Mutating a minibinder against a bacterial fructose PTS protein

The surface this binder covers has a helix along one side, with exposed leucines and a valine among serines and basic residues. Beside it lie a histidine and a lysine on a strand, a glycine-rich loop and the end of another helix. The target is the bacterial PTS system fructose-specific EIIABC component, and the sequence here may be just one domain of it.

Target sequence: MRISDVLKESCINNNLKGKTKRDVLYELAEDLKKAGLIGDIDKIVDTVLEREKLGSTGIGDGVAIPHGKLKDINSFLCAFGRSAEGVDFDAVDRKPVHIFFLLLAPYDSVSLHLKVLSRISKILRDPSFRKRILELTDSKEIYKLIIDEDTKI

Starting minibinder, 67 residues: EEEEEESEEERRRRRRRKRRLRRRLLEMLQAGGGRGKAFVLDLLEELDQADESDFDAIEELIEILQQ

Predicted structure:
């Protein structure tokens, strides 16, 4: 399983404009809808926000991995976003979040969910990777960096 | 004809590893730090459905959350 199996280049937002959790989740879900992968953005955002209430997925160092399980999808979906200004995402280190991976899993995909989450978490641990993600401005370059970094782990 | 025992030791080892992972996750949750609480709850739910190939991913996530 590779991140390229779930993340499409068209689902990279290199300039998130949202200032709240809901706004950012909405923007991330919009790319999935534009790609024809989901239908109801509000239900997606509500599902992910309910999960966020159990505890923030802003795990520190400017990264968050918001996620949720859905009954109405049959494949794992992923969207990436970057915010230059940072978003108050209630992160565990109380710092703004700049790098987002939204993950939507089918209810019956335990193994895939865990593997994708682990791979994303591994590449995000590298400070050089995080710095490079924030320096790039082209979505194609951001996508390539993500995919290349995933091959190294 | 029944011979199967296709690896009772493997099944026992798998059950012990699952119990250790569950204990670690419960201890992390009981510590109450809030750090990674959301992921700990996810991992507890997923662990019940996980097979042995998923345990490595769960251990990696635990290590990330504990750093």
């Amino acid at each position: 399983m590779r991140i390229s199996d779930v993340l499409k280049e068209s689902c990279i937002n290199n300039n998130l404009k949202g200032k709240t959790k809901r706004d950012v989740l909405y923007e991330l879900a919009e790319d999935l809808k534009k790609a024809g992968l989901i239908g109801d953005i509000d239900k997606i955002v509500d599902t992910v926000l309910e999960r966020e209430k159990l505890g923030s997925t802003g795990i520190g160092d400017g990264v968050a991995i918001p996620h949720g399980k859905l009954k109405d999808i049959n494949s794992f979906l992923c969207a990436f976003g970057r915010s230059a200004e940072g978003v108050d995402f209630d992160a565990v280190d109380r710092k703004p979040v700049h790098i987002f991976f939204l993950l939507l899993a089918p209810y019956d995909s335990v193994s895939l969910h865990l593997k994708v989450l682990s791979r994303i978490s591994k590449i995000l641990r590298d400070p050089s990777f995080r710095k490079r993600i924030l320096e790039l401005t082209d979505s194609k370059e951001i996508y390539k960096l993500i995919i290349d970094e995933d091959t190294k782990i | 004809e029944e011979e199967e025992e296709e690896s009772e030791e493997e099944r026992r080892r798998r059950r012990r590893r699952k119990r250790r992972l569950r204990r670690r996750l419960l201890e992390m949750l009981q510590a109450g730090g809030g750090r990674g609480k959301a992921f700990v709850l996810d991992l507890l739910e997923e662990l019940d459905q996980a097979d042995e190939s998923d345990f490595d991913a769960i251990e990696e996530l635990i290590e990330i959350l504990q750093q």

All structures and binding outcomes here are computed predictions, not measurements.

The binder lays its second and third helices across this surface. From the second, Phe39 rests against target Thr57, Ile59, His67 and Leu117, while Asp42 and Glu46 pair with target Arg51 and Lys69, respectively. The third follows the target helix from Ser111 to Arg125. Each new design is made from the best so far, the working design, and compared with it.

The first design carries D54T and Q67Y, and the modelled interface is about as good as before. In the binder's third helix, threonine keeps the contacts of Asp54 with target Ser111 and Leu114 but drops the hydrogen bond to the serine. The terminal tyrosine finds no steady partner. Small shifts elsewhere, including a new hydrogen bond from binder Ser53 to target Lys115, bring no net gain, so the starting design stays.

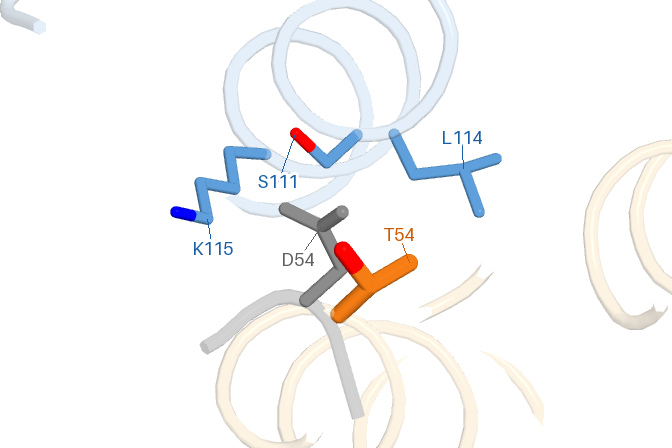
D54T is shown with the old side chain in gray, the new one in orange, and target Ser111, Leu114 and Lys115 in blue. Dashes in these pictures mark polar contacts in a single prediction; the text follows the consensus of the predictions, so the two can differ.

S53N with D54A leaves the modelled interaction essentially unchanged. Binder position 53 only grazes target Ser111 and Lys115 with either side chain. Alanine at 54 still touches target Ser111 but gives up the hydrogen bond and the contact with Leu114, so both seem dispensable.

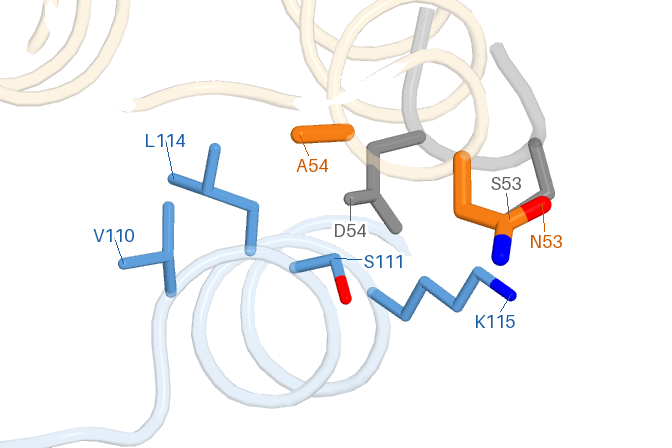
S53N and D54A appear beside target Val110, Ser111, Leu114 and Lys115.

With E46L alone, the modelled interface improves greatly. The glutamate, in the binder's second helix, forms a salt bridge to target Lys69 and a hydrogen bond to His113, but it also holds a charge beside the target's nonpolar Val110 and Leu114. Leucine fits against Val110, His113 and Leu114, and binder Glu45 takes over the salt bridge. The likely benefit is that a greasy patch gets covered without the cost of stripping water from a carboxylate. This becomes the working design.

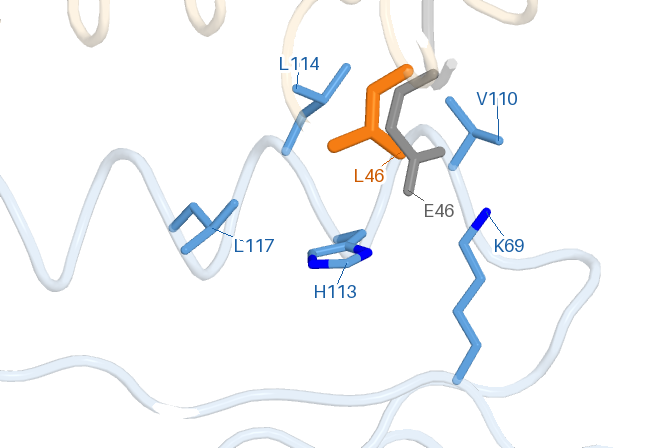
E46L is drawn with target Lys69, Val110, His113 and Leu114.

Next come L46S and Q67W, and the modelled interaction gets weaker. Serine scarcely reaches target Val110 and leaves His113 and Leu114 behind. The tryptophan at the binder's end lies against target Ile59 and Arg125 and hydrogen-bonds to Asp61, but these new contacts apparently cannot make up for the leucine.

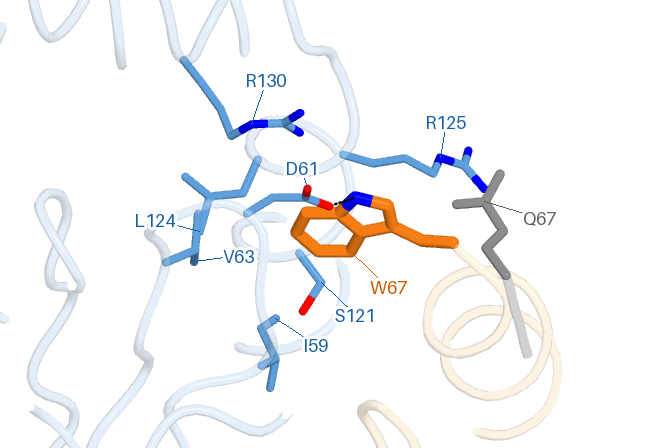
Q67W is shown near target Ile59, Asp61 and Arg125.

The pair A38M and Q49L makes the modelled interface deteriorate sharply. In the binder's second helix, methionine gains contact with target Leu54 and Gly55 and a backbone hydrogen bond to Arg51, while leucine touches target Val110 as the glutamine does. The contacts do not explain the loss.

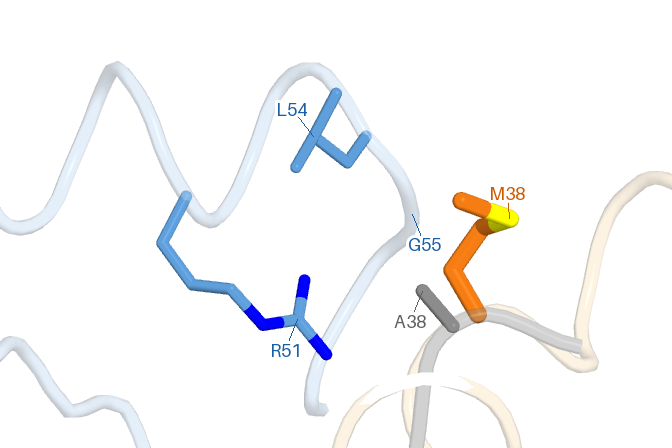
A38M appears with target Arg51, Leu54 and Gly55.

Combining L46A with D54V weakens the modelled interaction. Alanine only brushes target Val110 and Leu114, valine retains contact with Ser111 alone, and binder Glu60 loses its hydrogen bond to target Ser118. Since other replacements at binder position 54 are tolerated, the shortened side chain at 46 is the likelier cause.

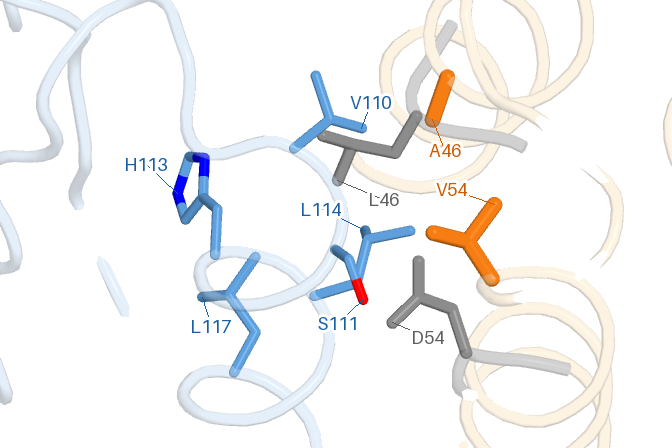
L46A and D54V are drawn against target Val110, Ser111, His113 and Leu114.

When K37Q and A57T go in together, the modelled interface improves. Neither lysine nor glutamine at binder position 37 holds a steady contact, and threonine in the third helix sits against target Leu114 as alanine does. Binder Ala38 does gain contact with target Ile59. A fuller fit at Leu114 or less positive charge near a basic surface might help, but the mutations cannot be separated. Both pass into the working design.

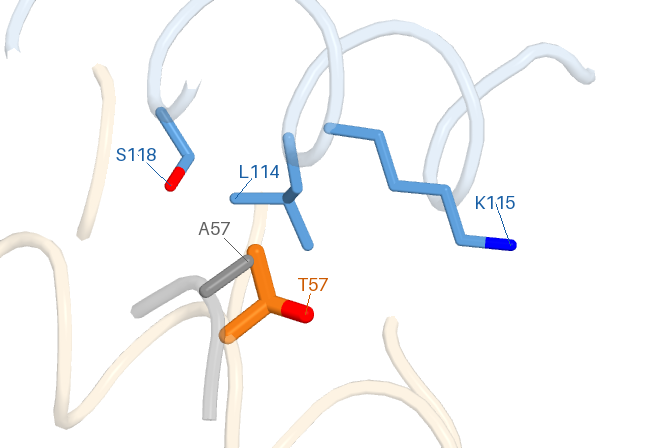
A57T is shown beside target Leu114, Lys115 and Ser118.

F39I and L46P give a much weaker modelled interaction. Binder Phe39 spans target Thr57, Ile59, Ile65, His67 and Leu117, whereas isoleucine makes only glancing contacts. Proline at 46 keeps just target Val110, which binder Gln49 no longer touches. Both nonpolar footholds shrink, and a proline inside the second helix probably distorts it too.

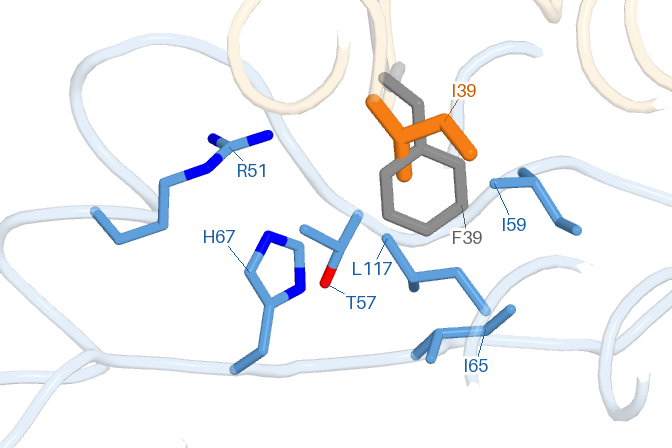
F39I appears among target Thr57, Ile59, Ile65, His67 and Leu117.

On its own, L46F makes no appreciable difference to the modelled interface. The ring covers target Val110, His113 and Leu114, just as leucine does. This suggests that the patch needs a sizeable hydrophobic group and is fairly tolerant of its shape. The working design keeps leucine.

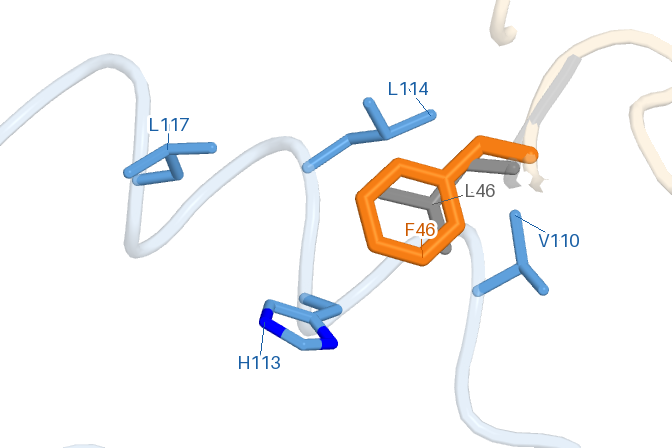
L46F is drawn with target Val110, His113, Leu114 and Leu117.

With D54N and I58V, the modelled interaction holds level. Asparagine preserves the hydrogen bond to target Ser111, and valine still reaches target Leu114. These conservative changes in the third helix suggest that neither the charge nor the extra carbon matters much, and neither mutation is kept.

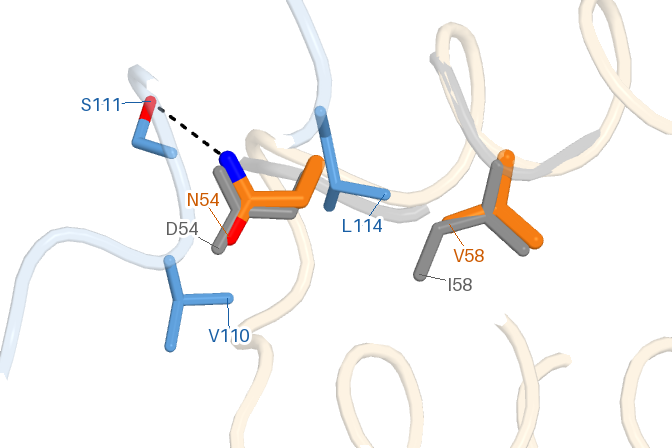
D54N and I58V are shown with target Val110, Ser111 and Leu114.

The next design introduces R35P and D42N, and the modelled interaction gets stronger. Binder Arg35, in the loop before the second helix, at this stage forms a salt bridge with target Asp61; proline instead rests on target Ile59. Asparagine at 42 gives up the salt bridge to target Arg51 and moves its hydrogen bond from His67 to His113, while still touching His67.

Meanwhile binder Gly36 and Gln37 gain main-chain hydrogen bonds with the backbone of target Gly58 and Ser56, respectively. Proline may stiffen the binder's loop in a shape that suits this pairing, though either mutation could be responsible. Both join the working design.

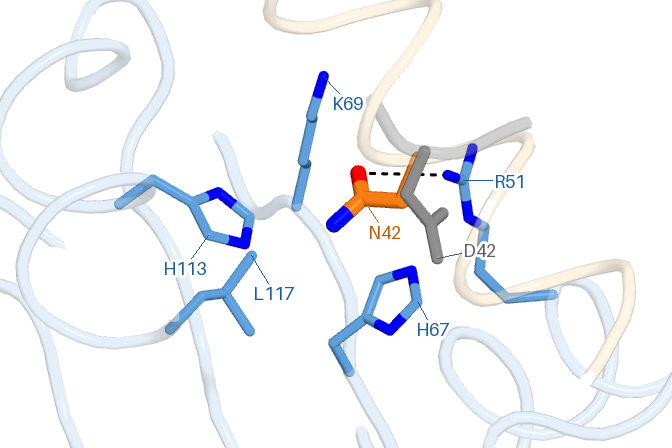
D42N appears beside target Arg51, His67, Lys69 and His113.

After Q37M and L61A, the modelled interface deteriorates severely. The binder can no longer be placed reliably, so there are no new contacts to read. In the working design Gln37 bonds through its backbone, which methionine could also offer, while Leu61 lies against target Leu117 and Ser118. Removing that leucine's bulk is the more plausible cause.

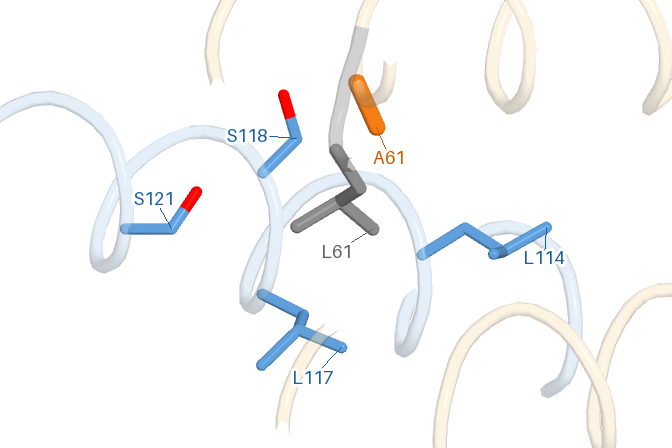
L61A is drawn with target Leu114, Leu117, Ser118 and Ser121.

E45Y together with A50F makes the modelled interaction far weaker, and the binder's position is again uncertain. Tyrosine cannot replace the salt bridges from binder Glu45 to target Arg51 and Lys69. Phenylalanine also adds bulk to a binder loop where alanine just skims target Val110. Either change could account for the result.

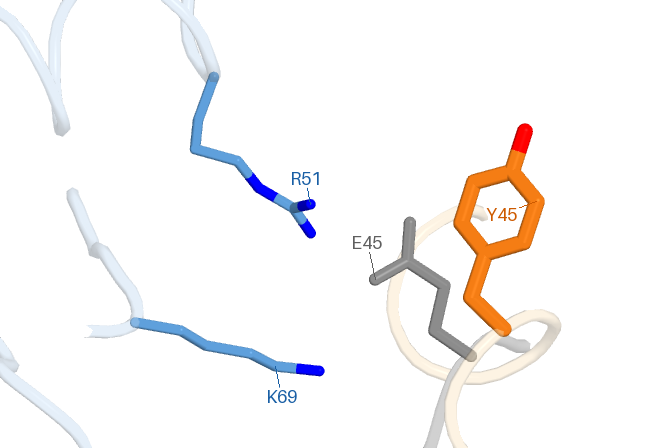
E45Y, laid onto the working design's pose, is shown with target Arg51 and Lys69.

For F39M and L41P, the modelled interface comes out about even. Methionine keeps contact with target Ile59 and Leu117, while proline loses the leucine's contact with target Leu54. The backbone bonds from binder Gly36 and Gln37 disappear, but binder Ala38 picks up target Thr57, Ile59 and a backbone hydrogen bond to Arg51, which may compensate. The working design stays as it is.

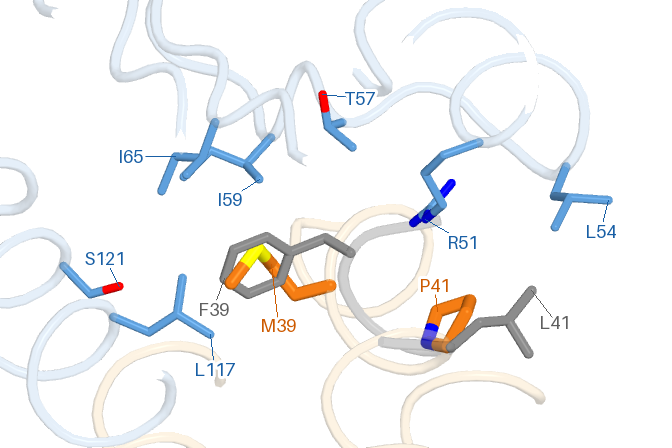
F39M and L41P appear with target Arg51, Leu54, Ile59 and Leu117.

A38L and L65I cause the modelled interface to deteriorate. Leucine at 38 spreads over the target from Arg51 to Thr57 and reaches His67, but binder Phe39 loses target Thr57, Ile65 and its backbone bond to Ser56. In the third helix, isoleucine at 65 lets go of target Ile59. The larger residue at 38 may be gaining its contacts at its neighbour's expense.

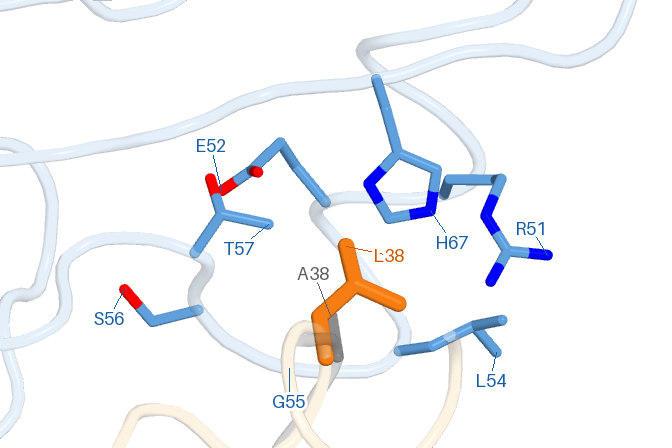
A38L is shown among target Arg51, Leu54, Gly55, Ser56, Thr57 and His67.

With F39L and N42S, the modelled interaction gets weaker. Leucine touches only target His67, abandoning the nonpolar cluster of Ile59, Ile65 and Leu117, and serine hydrogen-bonds to His67 in place of His113. Binder Gly36 and Gln37 also lose their backbone bonds, so the start of the second helix seems less well seated.

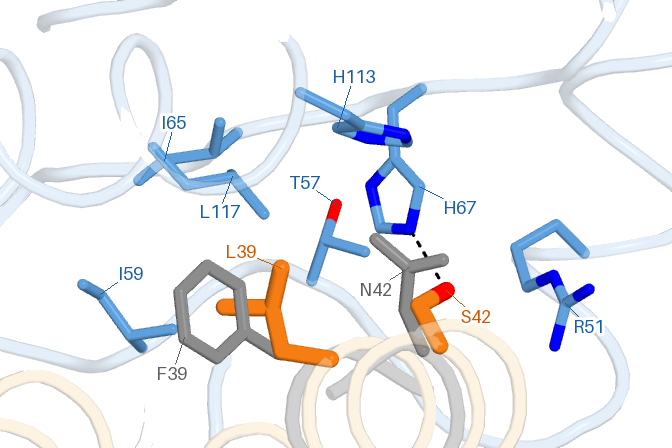
F39L and N42S are drawn with target Ile59, Ile65, His67, His113 and Leu117.

Q37H plus E60Y leaves the modelled interface much as it is. Histidine retains the backbone bond to target Ser56, which does not involve the side chain. Tyrosine leans on target Ser118, replacing the glutamate's hydrogen bond there and its salt bridge to Lys122. Those polar contacts appear replaceable, but the pair is not carried forward.

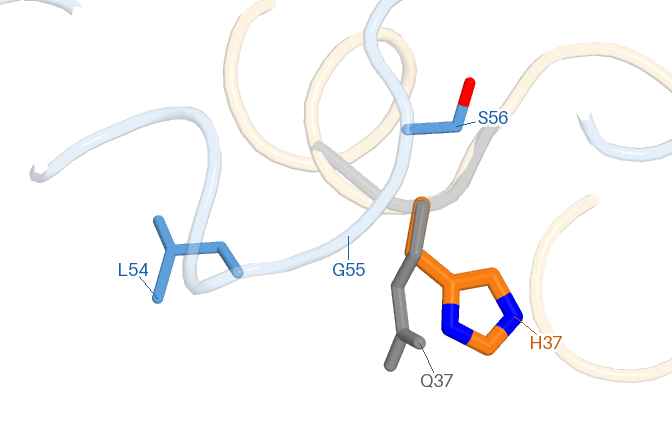
Q37H appears beside target Leu54, Gly55 and Ser56.

In the design with Q49L and I64Y, the modelled interface deteriorates greatly. Leucine still touches target Val110. Tyrosine, late in the third helix, keeps target Ser121 and Arg125 and trades Lys122 for Ile59, while binder Gly36 and Ala38 lose their backbone bonds to target Gly58 and Ser56, with Ala38 bonding to Gly55 instead. The ring may disturb that loop, but Q49L also features in an earlier large loss and remains a suspect.

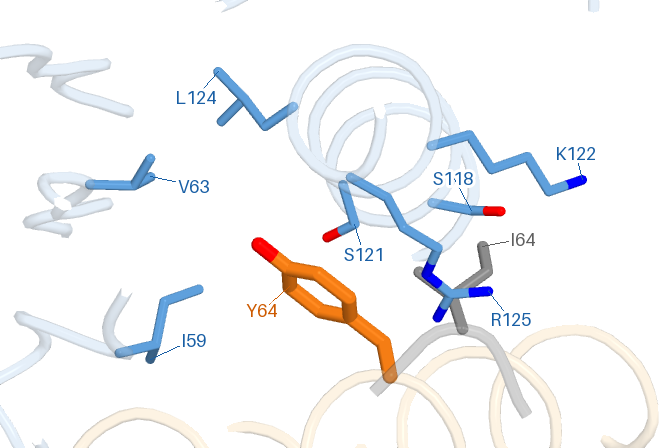
I64Y is shown with target Ile59, Ser121, Lys122 and Arg125.

The best design overall carries R35P, K37Q, D42N, E46L and A57T. Its modelled interface is greatly improved over the start and is predicted with confidence.

Final sequence: EEEEEESEEERRRRRRRKRRLRRRLLEMLQAGGGPGQAFVLNLLELLDQADESDFDTIEELIEILQQ

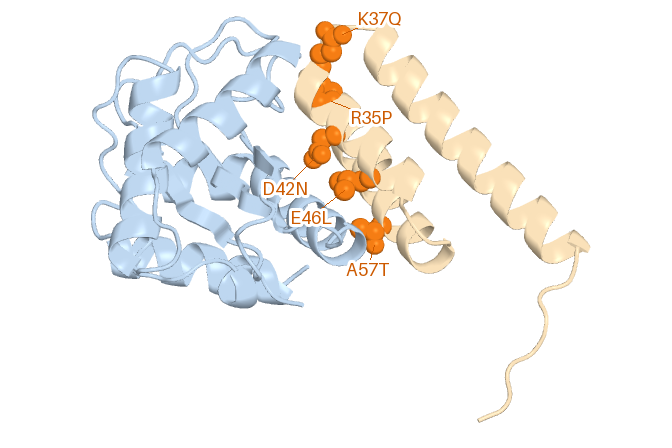
The whole final complex shows the target in pale blue and the binder in pale orange, with side chains that differ from the start as orange spheres.

What the predictions favor most clearly is a sizeable hydrophobic residue at binder position 46, covering target Val110, His113 and Leu114. Leucine and phenylalanine serve about equally and glutamate is far poorer, while designs with serine, alanine or proline there all lose ground. The remaining evidence comes from paired mutations and is less certain. It favors phenylalanine, or perhaps methionine, at binder position 39 to reach target Ile59 and Leu117, and leucine at 61 against target Leu117 and Ser118.

Around these anchors, the favored binder pairs its backbone with the target loop from Ser56 to Gly58. It has Pro35 together with Asn42, Gln37 together with Thr57, and an acidic Glu45 facing target Arg51 and Lys69. Binder positions 54 and 60 appear more forgiving. The predictions argue for keeping Ala38 small and retaining Gln49, and against isoleucine or leucine at 39, a shortened side chain at 61, and aromatic bulk at 45, 50 or 64.